# Shaping a minibinder for a DUF1036 domain-containing protein

Let's begin with a phenylalanine. It sits on a loop of our target, a DUF1036 domain-containing protein, offering an aromatic ring right beside a charged aspartate. Facing it is a 67-residue minibinder.

Target sequence: MGSAAQAKFAVCNQTFDVVNVALGQFERGAFETNGWWTIGPNQCANVIDTPLTARYIYVFAQDVFGREILTGSVSMCVAPDRFTIREETQCLTRGYLEARFHEVDTLRTERWTLFLYPPP

Starting binder: RRFFFGGRAYDFDPDAYSARPLTVGGETFTPEEARRATIELFERLQAEPLTREEQRALVAELLRRAR

A model of the two together, with the target as the first chain:
């Protein structure tokens, strides 16, 4: 077992691809998205280092060529470069892009590791 | 460390790696093998852009060499 202060939400890349990851969380009454974490083959990123404040965490991942690695049904905002975006609607009108995020149910556990695999 | 490829800047920690072995094409690579390959991959990508097929071929070669 590692140190007691290990990352609370990690994303590990189990593909041959270089993958970019965006994070979505509901905080203080609104969704907030952040990106990007760039993760090489078999590498991990410690995406959240603080205690988890919500049961559900949202993740979007695509390789550096735009192939979707992890998606879902929840539309939120992203941007091409490093970003922090408040609220999940009107992305295009506000000059952002839309991406479909995958919902992760952490079951309110203290720590979660998400593994990314090659898409079908 | 910061890398530039695909017209974008990326922050990357070359010491971050999964404890789970990477299994691709019926071959399994240890986290240490994958770490070495990834460091070299990012250095190569910073020097010259690659197509998807070239990147996949390079990753396969780097993993094999890291064994």

Every structure and binding outcome here is computed, and none is measured. We compare each variant with the reference, the best design so far, which at first is the starting binder.

## p.Ser18Tyr + p.Arg52His

This form is predicted to perform on a par with the reference, which stays. The binder docks differently, though. Its position 18 trades hydrogen bonds to target Gln14 and Asn42 for bonds to Asp17 and the Phe16 backbone. Its position 52 gives up a salt bridge to target Asp63 and rests against Asn20 and Trp36.

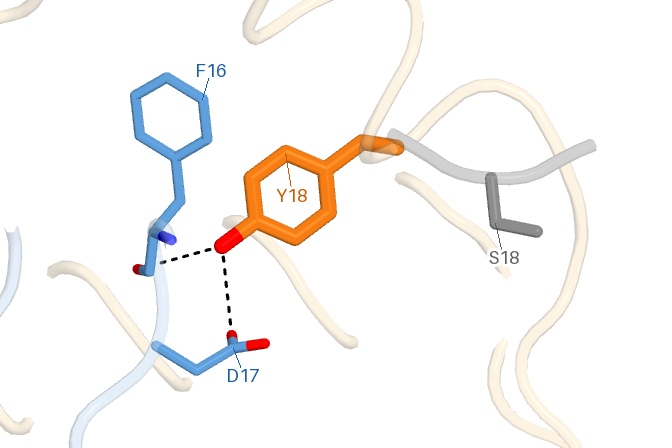
Here is p.Ser18Tyr, with the old binder overlaid on the new pose, old side chain gray, new orange, and target Phe16 and Asp17 blue. Dashes in these pictures mark polar contacts in a single prediction; the text follows the consensus of the predictions, so the two can differ.

## p.Arg8Phe + p.Thr38Leu

This variant may well bind less tightly, the prediction suggests. In the reference, binder Arg8 and Thr38 hydrogen-bond to the target backbone at Pro80 and Pro41, respectively. Neither new side chain can do that, a plausible cost, although no reliable pose emerges.

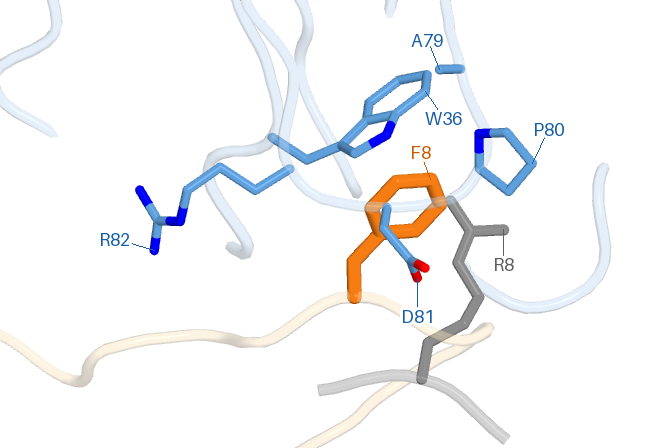
We see p.Arg8Phe overlaid on the earlier pose, near target Pro80, Asp81 and Arg82.

## p.Phe3Leu + p.Val59Leu

For this pair, predicted binding is lower. Binder Val59, on the second helix, leans on target Phe16, while binder Phe3 has no consistent partner. The variant's placement is uncertain, and we cannot blame either leucine alone.

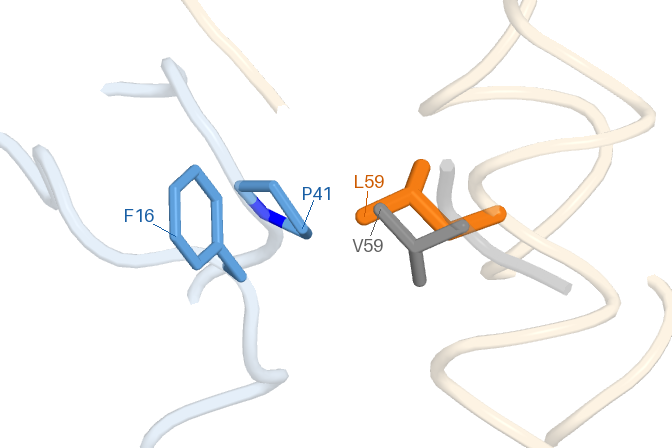
This is p.Val59Leu beside target Phe16 and Pro41.

## p.Phe42Leu + p.Arg56Pro

In this model, the pair leaves binding no better or worse, so the reference stands. Binder Leu42 only grazes target Val18, and Pro56 loses the arginine's salt bridge to target Asp17. New hydrogen bonds, from binder Gln55 to that aspartate and from the binder's Arg20 backbone to target Gln14, may compensate.

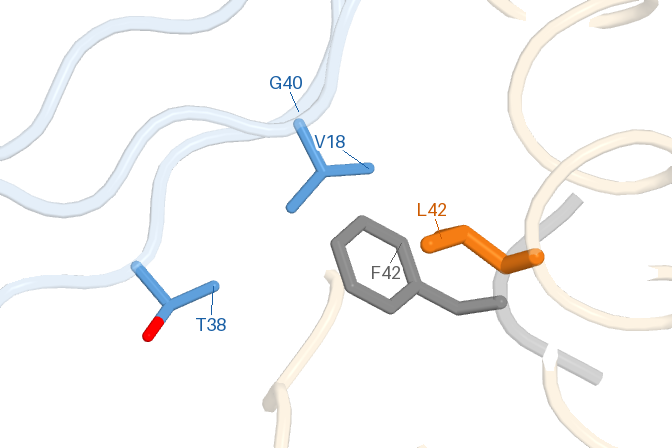
Target Val18, Thr38 and Gly40 accompany p.Phe42Leu.

## p.Ala16His + p.Val59Phe

Adding these substitutions is expected to tighten binding, and we carry both forward. Where the binder's loop alanine hardly reaches target Cys44, His16 lies against it and makes a backbone-to-backbone hydrogen bond. Binder Phe59 spans target Phe16 and Pro41, both good partners for an aromatic ring. Elsewhere, binder Arg8 gains a salt bridge to target Asp81, while binder Leu63 leaves target Phe16. We cannot divide the credit.

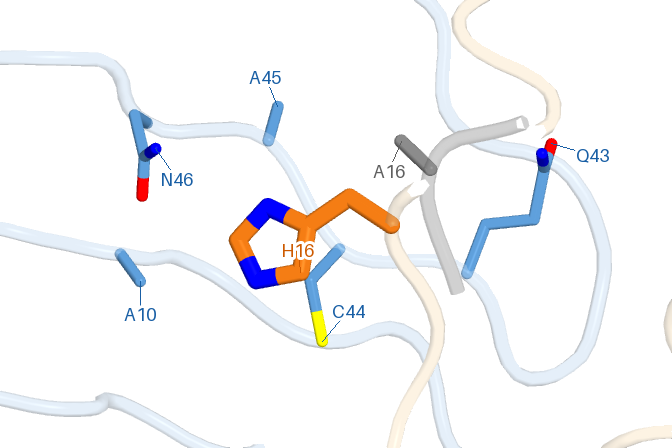
Here is p.Ala16His with target Gln43, Cys44 and Ala45.

## p.His16Arg

With this substitution, predicted affinity drops sharply. Binder His16 fits against target Cys44, but arginine yields no dependable pose. Perhaps a long, charged side chain cannot settle so close to that strand.

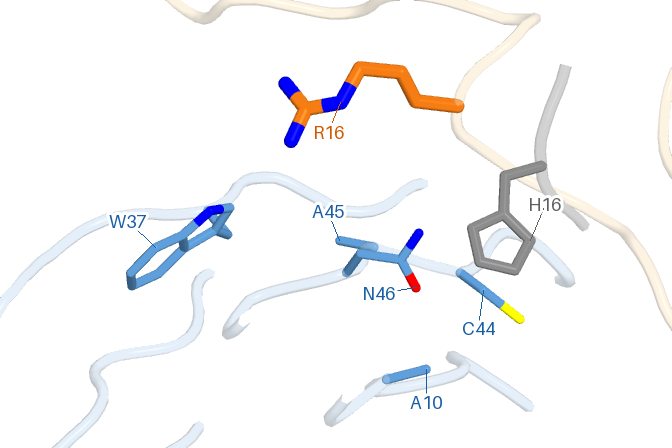
The overlay places p.His16Arg on the earlier pose, near target Cys44 and Asn46.

## p.Tyr17Pro + p.Arg35Asp

Against the target, this form is predicted to perform far worse than the reference. Binder Tyr17 only brushes target residues 42 to 44, and binder Arg35 has no stable contact, so contacts explain little. The pose is unresolved; a constrained loop or the charge reversal could be responsible.

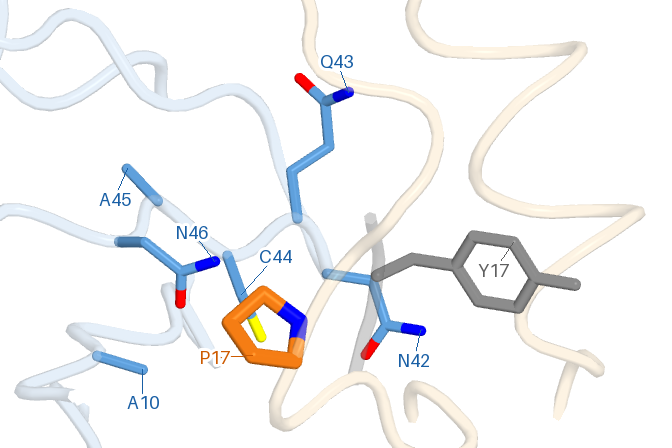
We see p.Tyr17Pro on the earlier pose, beside target Asn42, Gln43 and Cys44.

## p.Leu22His + p.Phe59His

As modelled, this variant may well bind far less tightly. Binder Leu22, on a strand, contacts target Gln14 and Asn42, while binder Phe59 covers target Phe16 and Pro41. The more polar histidines may replace that packing poorly, though we have no trustworthy pose to inspect.

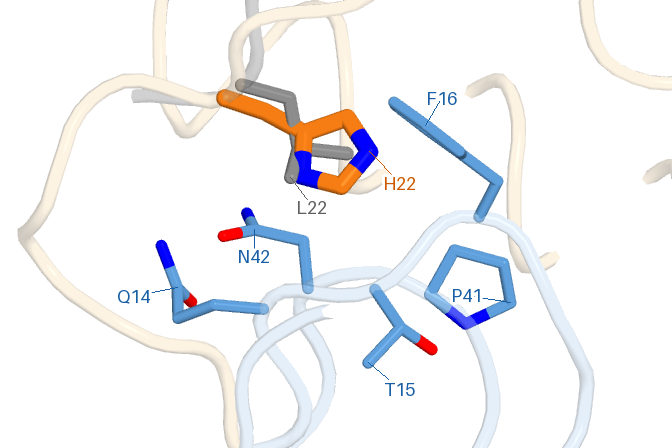
This is p.Leu22His with target Gln14, Phe16 and Asn42.

## p.Arg8Leu + p.Tyr17Pro

For this combination, computed binding is lower. Binder Leu8 loses the arginine's bonds to target Pro80 and Asp81. Binder Pro17 keeps the tyrosine's glancing contacts, and His16 even gains a hydrogen bond to target Asn46. The missing arginine is a reasonable suspect, but proline may contribute.

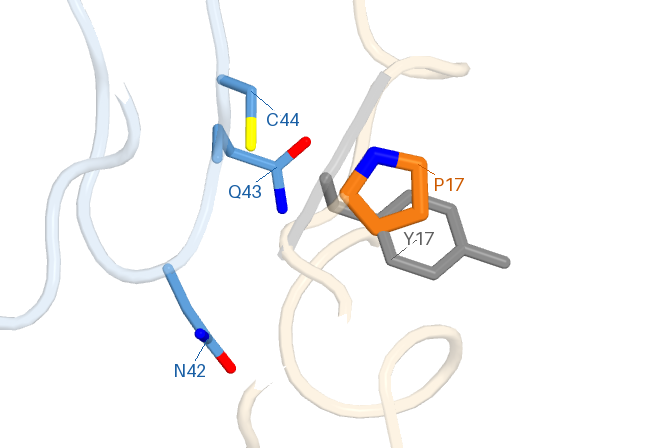
Target Asn42, Gln43 and Cys44 appear beside p.Tyr17Pro.

## p.Ser18Asp

In this model, aspartate appears to leave the binder worse at binding. Binder Ser18 nestles against target Cys12 and hydrogen-bonds with Gln14 and Asn42. The variant has no convincing placement, possibly because this snug site accommodates charge poorly.

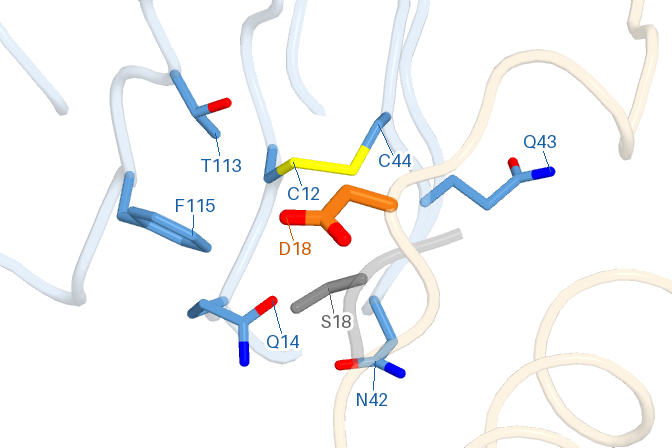
Here p.Ser18Asp is overlaid on the earlier pose, among target Cys12, Gln14 and Asn42.

## p.Tyr10Thr + p.Leu22Gln

Adding this pair should weaken predicted binding. Binder position 10 loses target Thr38, and position 22 keeps target Asn42 but loses Gln14. The binder shifts, gaining backbone bonds to target Cys44 and Asn46 while its Arg20 leaves target Phe115 and Tyr117. The gains apparently fall short of the losses.

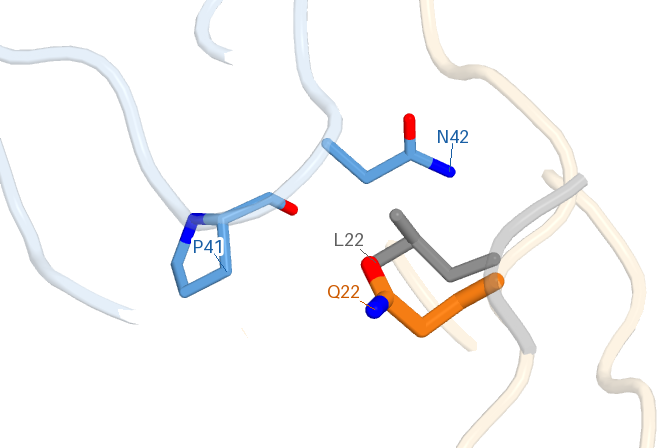
We see p.Leu22Gln near target Pro41 and Asn42, with the old binder overlaid on the new pose.

## p.Ser18Phe

Predicted affinity goes steeply down with this substitution, and no clear pose emerges. A ring probably cannot fit where serine meets target Cys12, Gln14 and Asn42. Recall that tyrosine is tolerated here, but in another sequence background and a different pose.

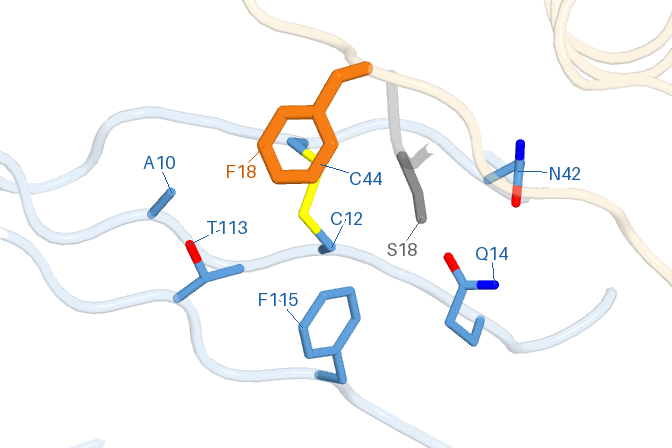
The overlay shows p.Ser18Phe on the earlier pose, with target Cys12, Gln14 and Asn42.

## p.Ala34Val

The valine form is predicted to perform far worse than the reference. Binder Ala34, on the first helix, sits against target Asn42. Without a reliable new pose, we can only infer that a branched side chain crowds this close approach.

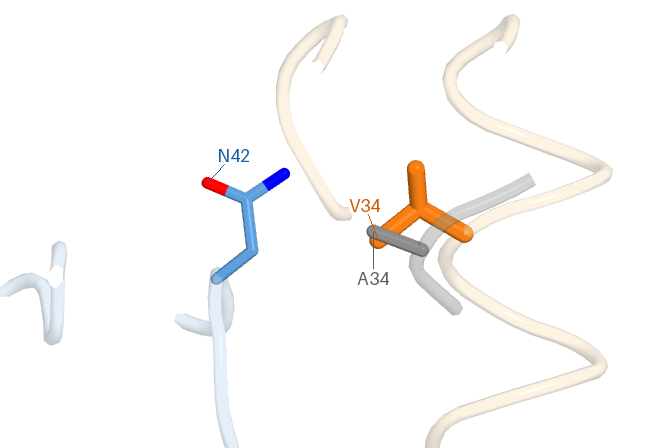
This is p.Ala34Val beside target Asn42.

## p.His16Ala + p.Ser18Thr

This variant may well bind much less tightly, according to the calculation. Its placement is uncertain, but it removes the histidine ring from beside target Cys44 and adds a methyl group where serine meets target Asn42. Either could unsettle the binder's loop.

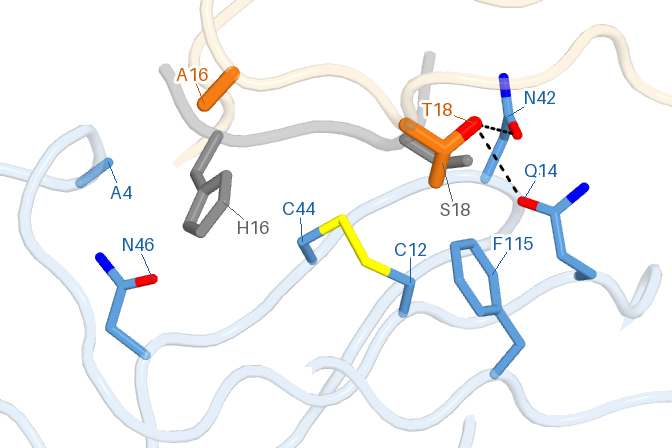
Here are p.His16Ala + p.Ser18Thr with target Gln14, Asn42 and Cys44.

## p.Ala60Leu

For p.Ala60Leu, predicted binding is higher, and this becomes our reference. Neither side chain at this second-helix position keeps hold of the target, and the binder loses some contacts, including its Arg8 salt bridge to target Asp81. The contacts do not explain the gain.

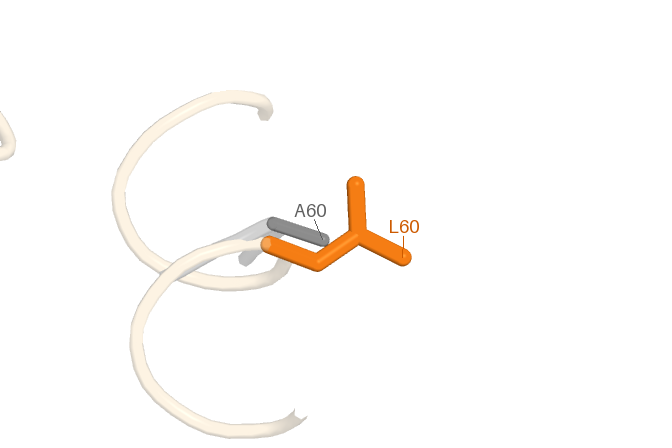
We see p.Ala60Leu, with no target residue close enough to draw.

## p.Ile39Arg + p.Phe42Leu

In this model, the pair appears to leave the binder far better at binding, and both join the reference. On the binder's first helix, position 39 has no lasting target contact before or after, while Leu42 keeps target Gly40 and releases Val18.

Now consider the binder's loop. Its Arg8 gains a backbone bond with target Arg82, and its Tyr10 moves from target Thr38 to hydrogen-bond with Asn34. The benefit may therefore be indirect. We cannot credit leucine alone, particularly as its earlier pairing with p.Arg56Pro is neutral.

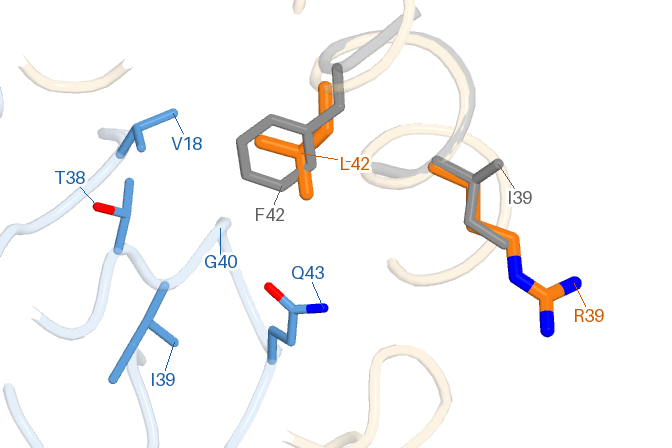
Target Val18, Thr38 and Gly40 accompany p.Ile39Arg + p.Phe42Leu.

## p.Leu50Ser + p.Gln55Tyr

Adding these substitutions is expected to make binding much weaker. Both binder positions leave target Phe65, which Leu50 only skims in the reference, and Tyr55 instead reaches target Pro41 and the Phe16 backbone. The binder shifts and loses its bonds to target Arg82 and Asn34, which may explain the cost.

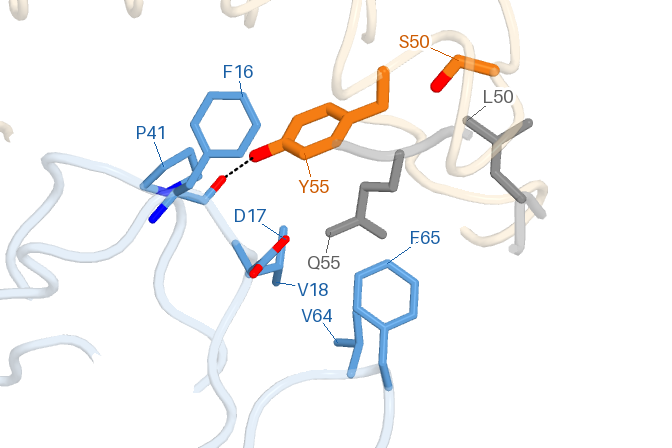
Here are p.Leu50Ser + p.Gln55Tyr with target Phe16, Pro41 and Phe65.

## p.Leu41Phe + p.Leu50Met

With this pair, predicted affinity falls a long way. Locally, little changes: binder Phe41 still meets target Pro41, and Met50 still grazes target Phe65. But the pose moves and the bonds to target Arg82 and Asn34 again disappear, suggesting a penalty paid at a distance.

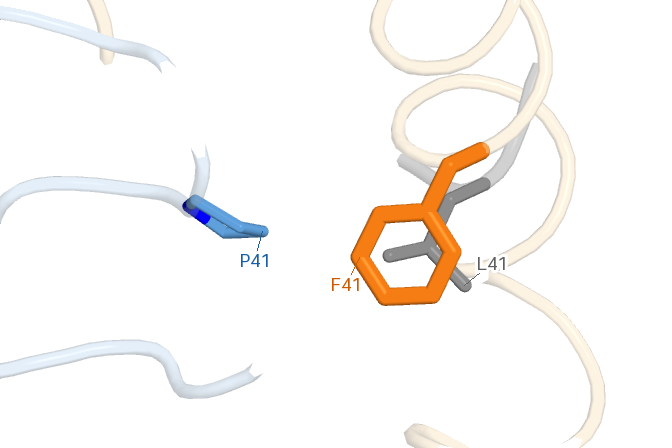
We see p.Leu41Phe beside target Pro41, with the old binder overlaid on the new pose.

## What this target wants from a binder

Our best design carries p.Ala16His + p.Ile39Arg + p.Phe42Leu + p.Val59Phe + p.Ala60Leu. It is predicted to bind far better than the start, with a confidently modelled interface.

Final binder: RRFFFGGRAYDFDPDHYSARPLTVGGETFTPEEARRATRELLERLQAEPLTREEQRALFLELLRRAR

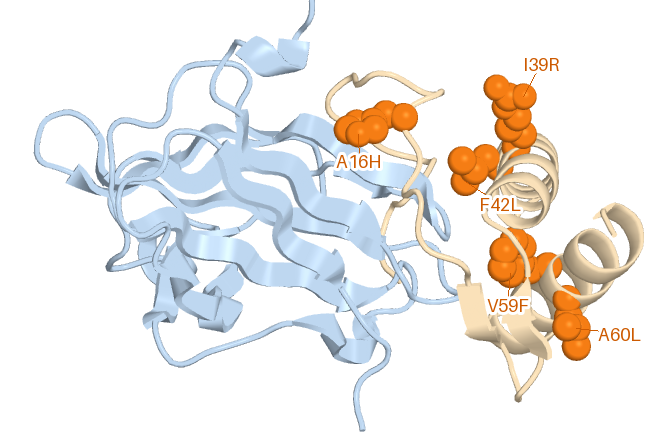
The whole complex shows the target in pale blue, the binder in pale orange and the substituted side chains as orange spheres.

The predictions favor a binder loop that follows target Asn42 to Cys44 closely, with histidine at binder position 16 and a small, neutral serine at 18. Nearby, they favor keeping binder Arg8, Tyr10 and Phe12: the first two bond to target Arg82 and Asn34, while the third, never varied, spreads over target Trp37, Ile39 and their neighbors.

Across the rest of the binder, they favor leucine at 22 against target Gln14, alanine at 34 against Asn42, and threonine at 38 with leucines at 41 and 42 around Gly40 and Pro41. An aromatic ring at binder 59 covers our opening residue, target Phe16. Binder Gln55 meets target Phe65, and binder arginines 52 and 56 pair with target Asp63 and Asp17, though neither looks indispensable. Binder Leu60, and possibly Arg39, help without steady contact.

Many of these preferences come from paired substitutions, so we hold them loosely. In this pose, the predictions argue most directly against arginine at binder position 16, bulk or negative charge at 18, and branching at 34. They also caution against changes that pull the binder's loop away from target Asn34 and Arg82.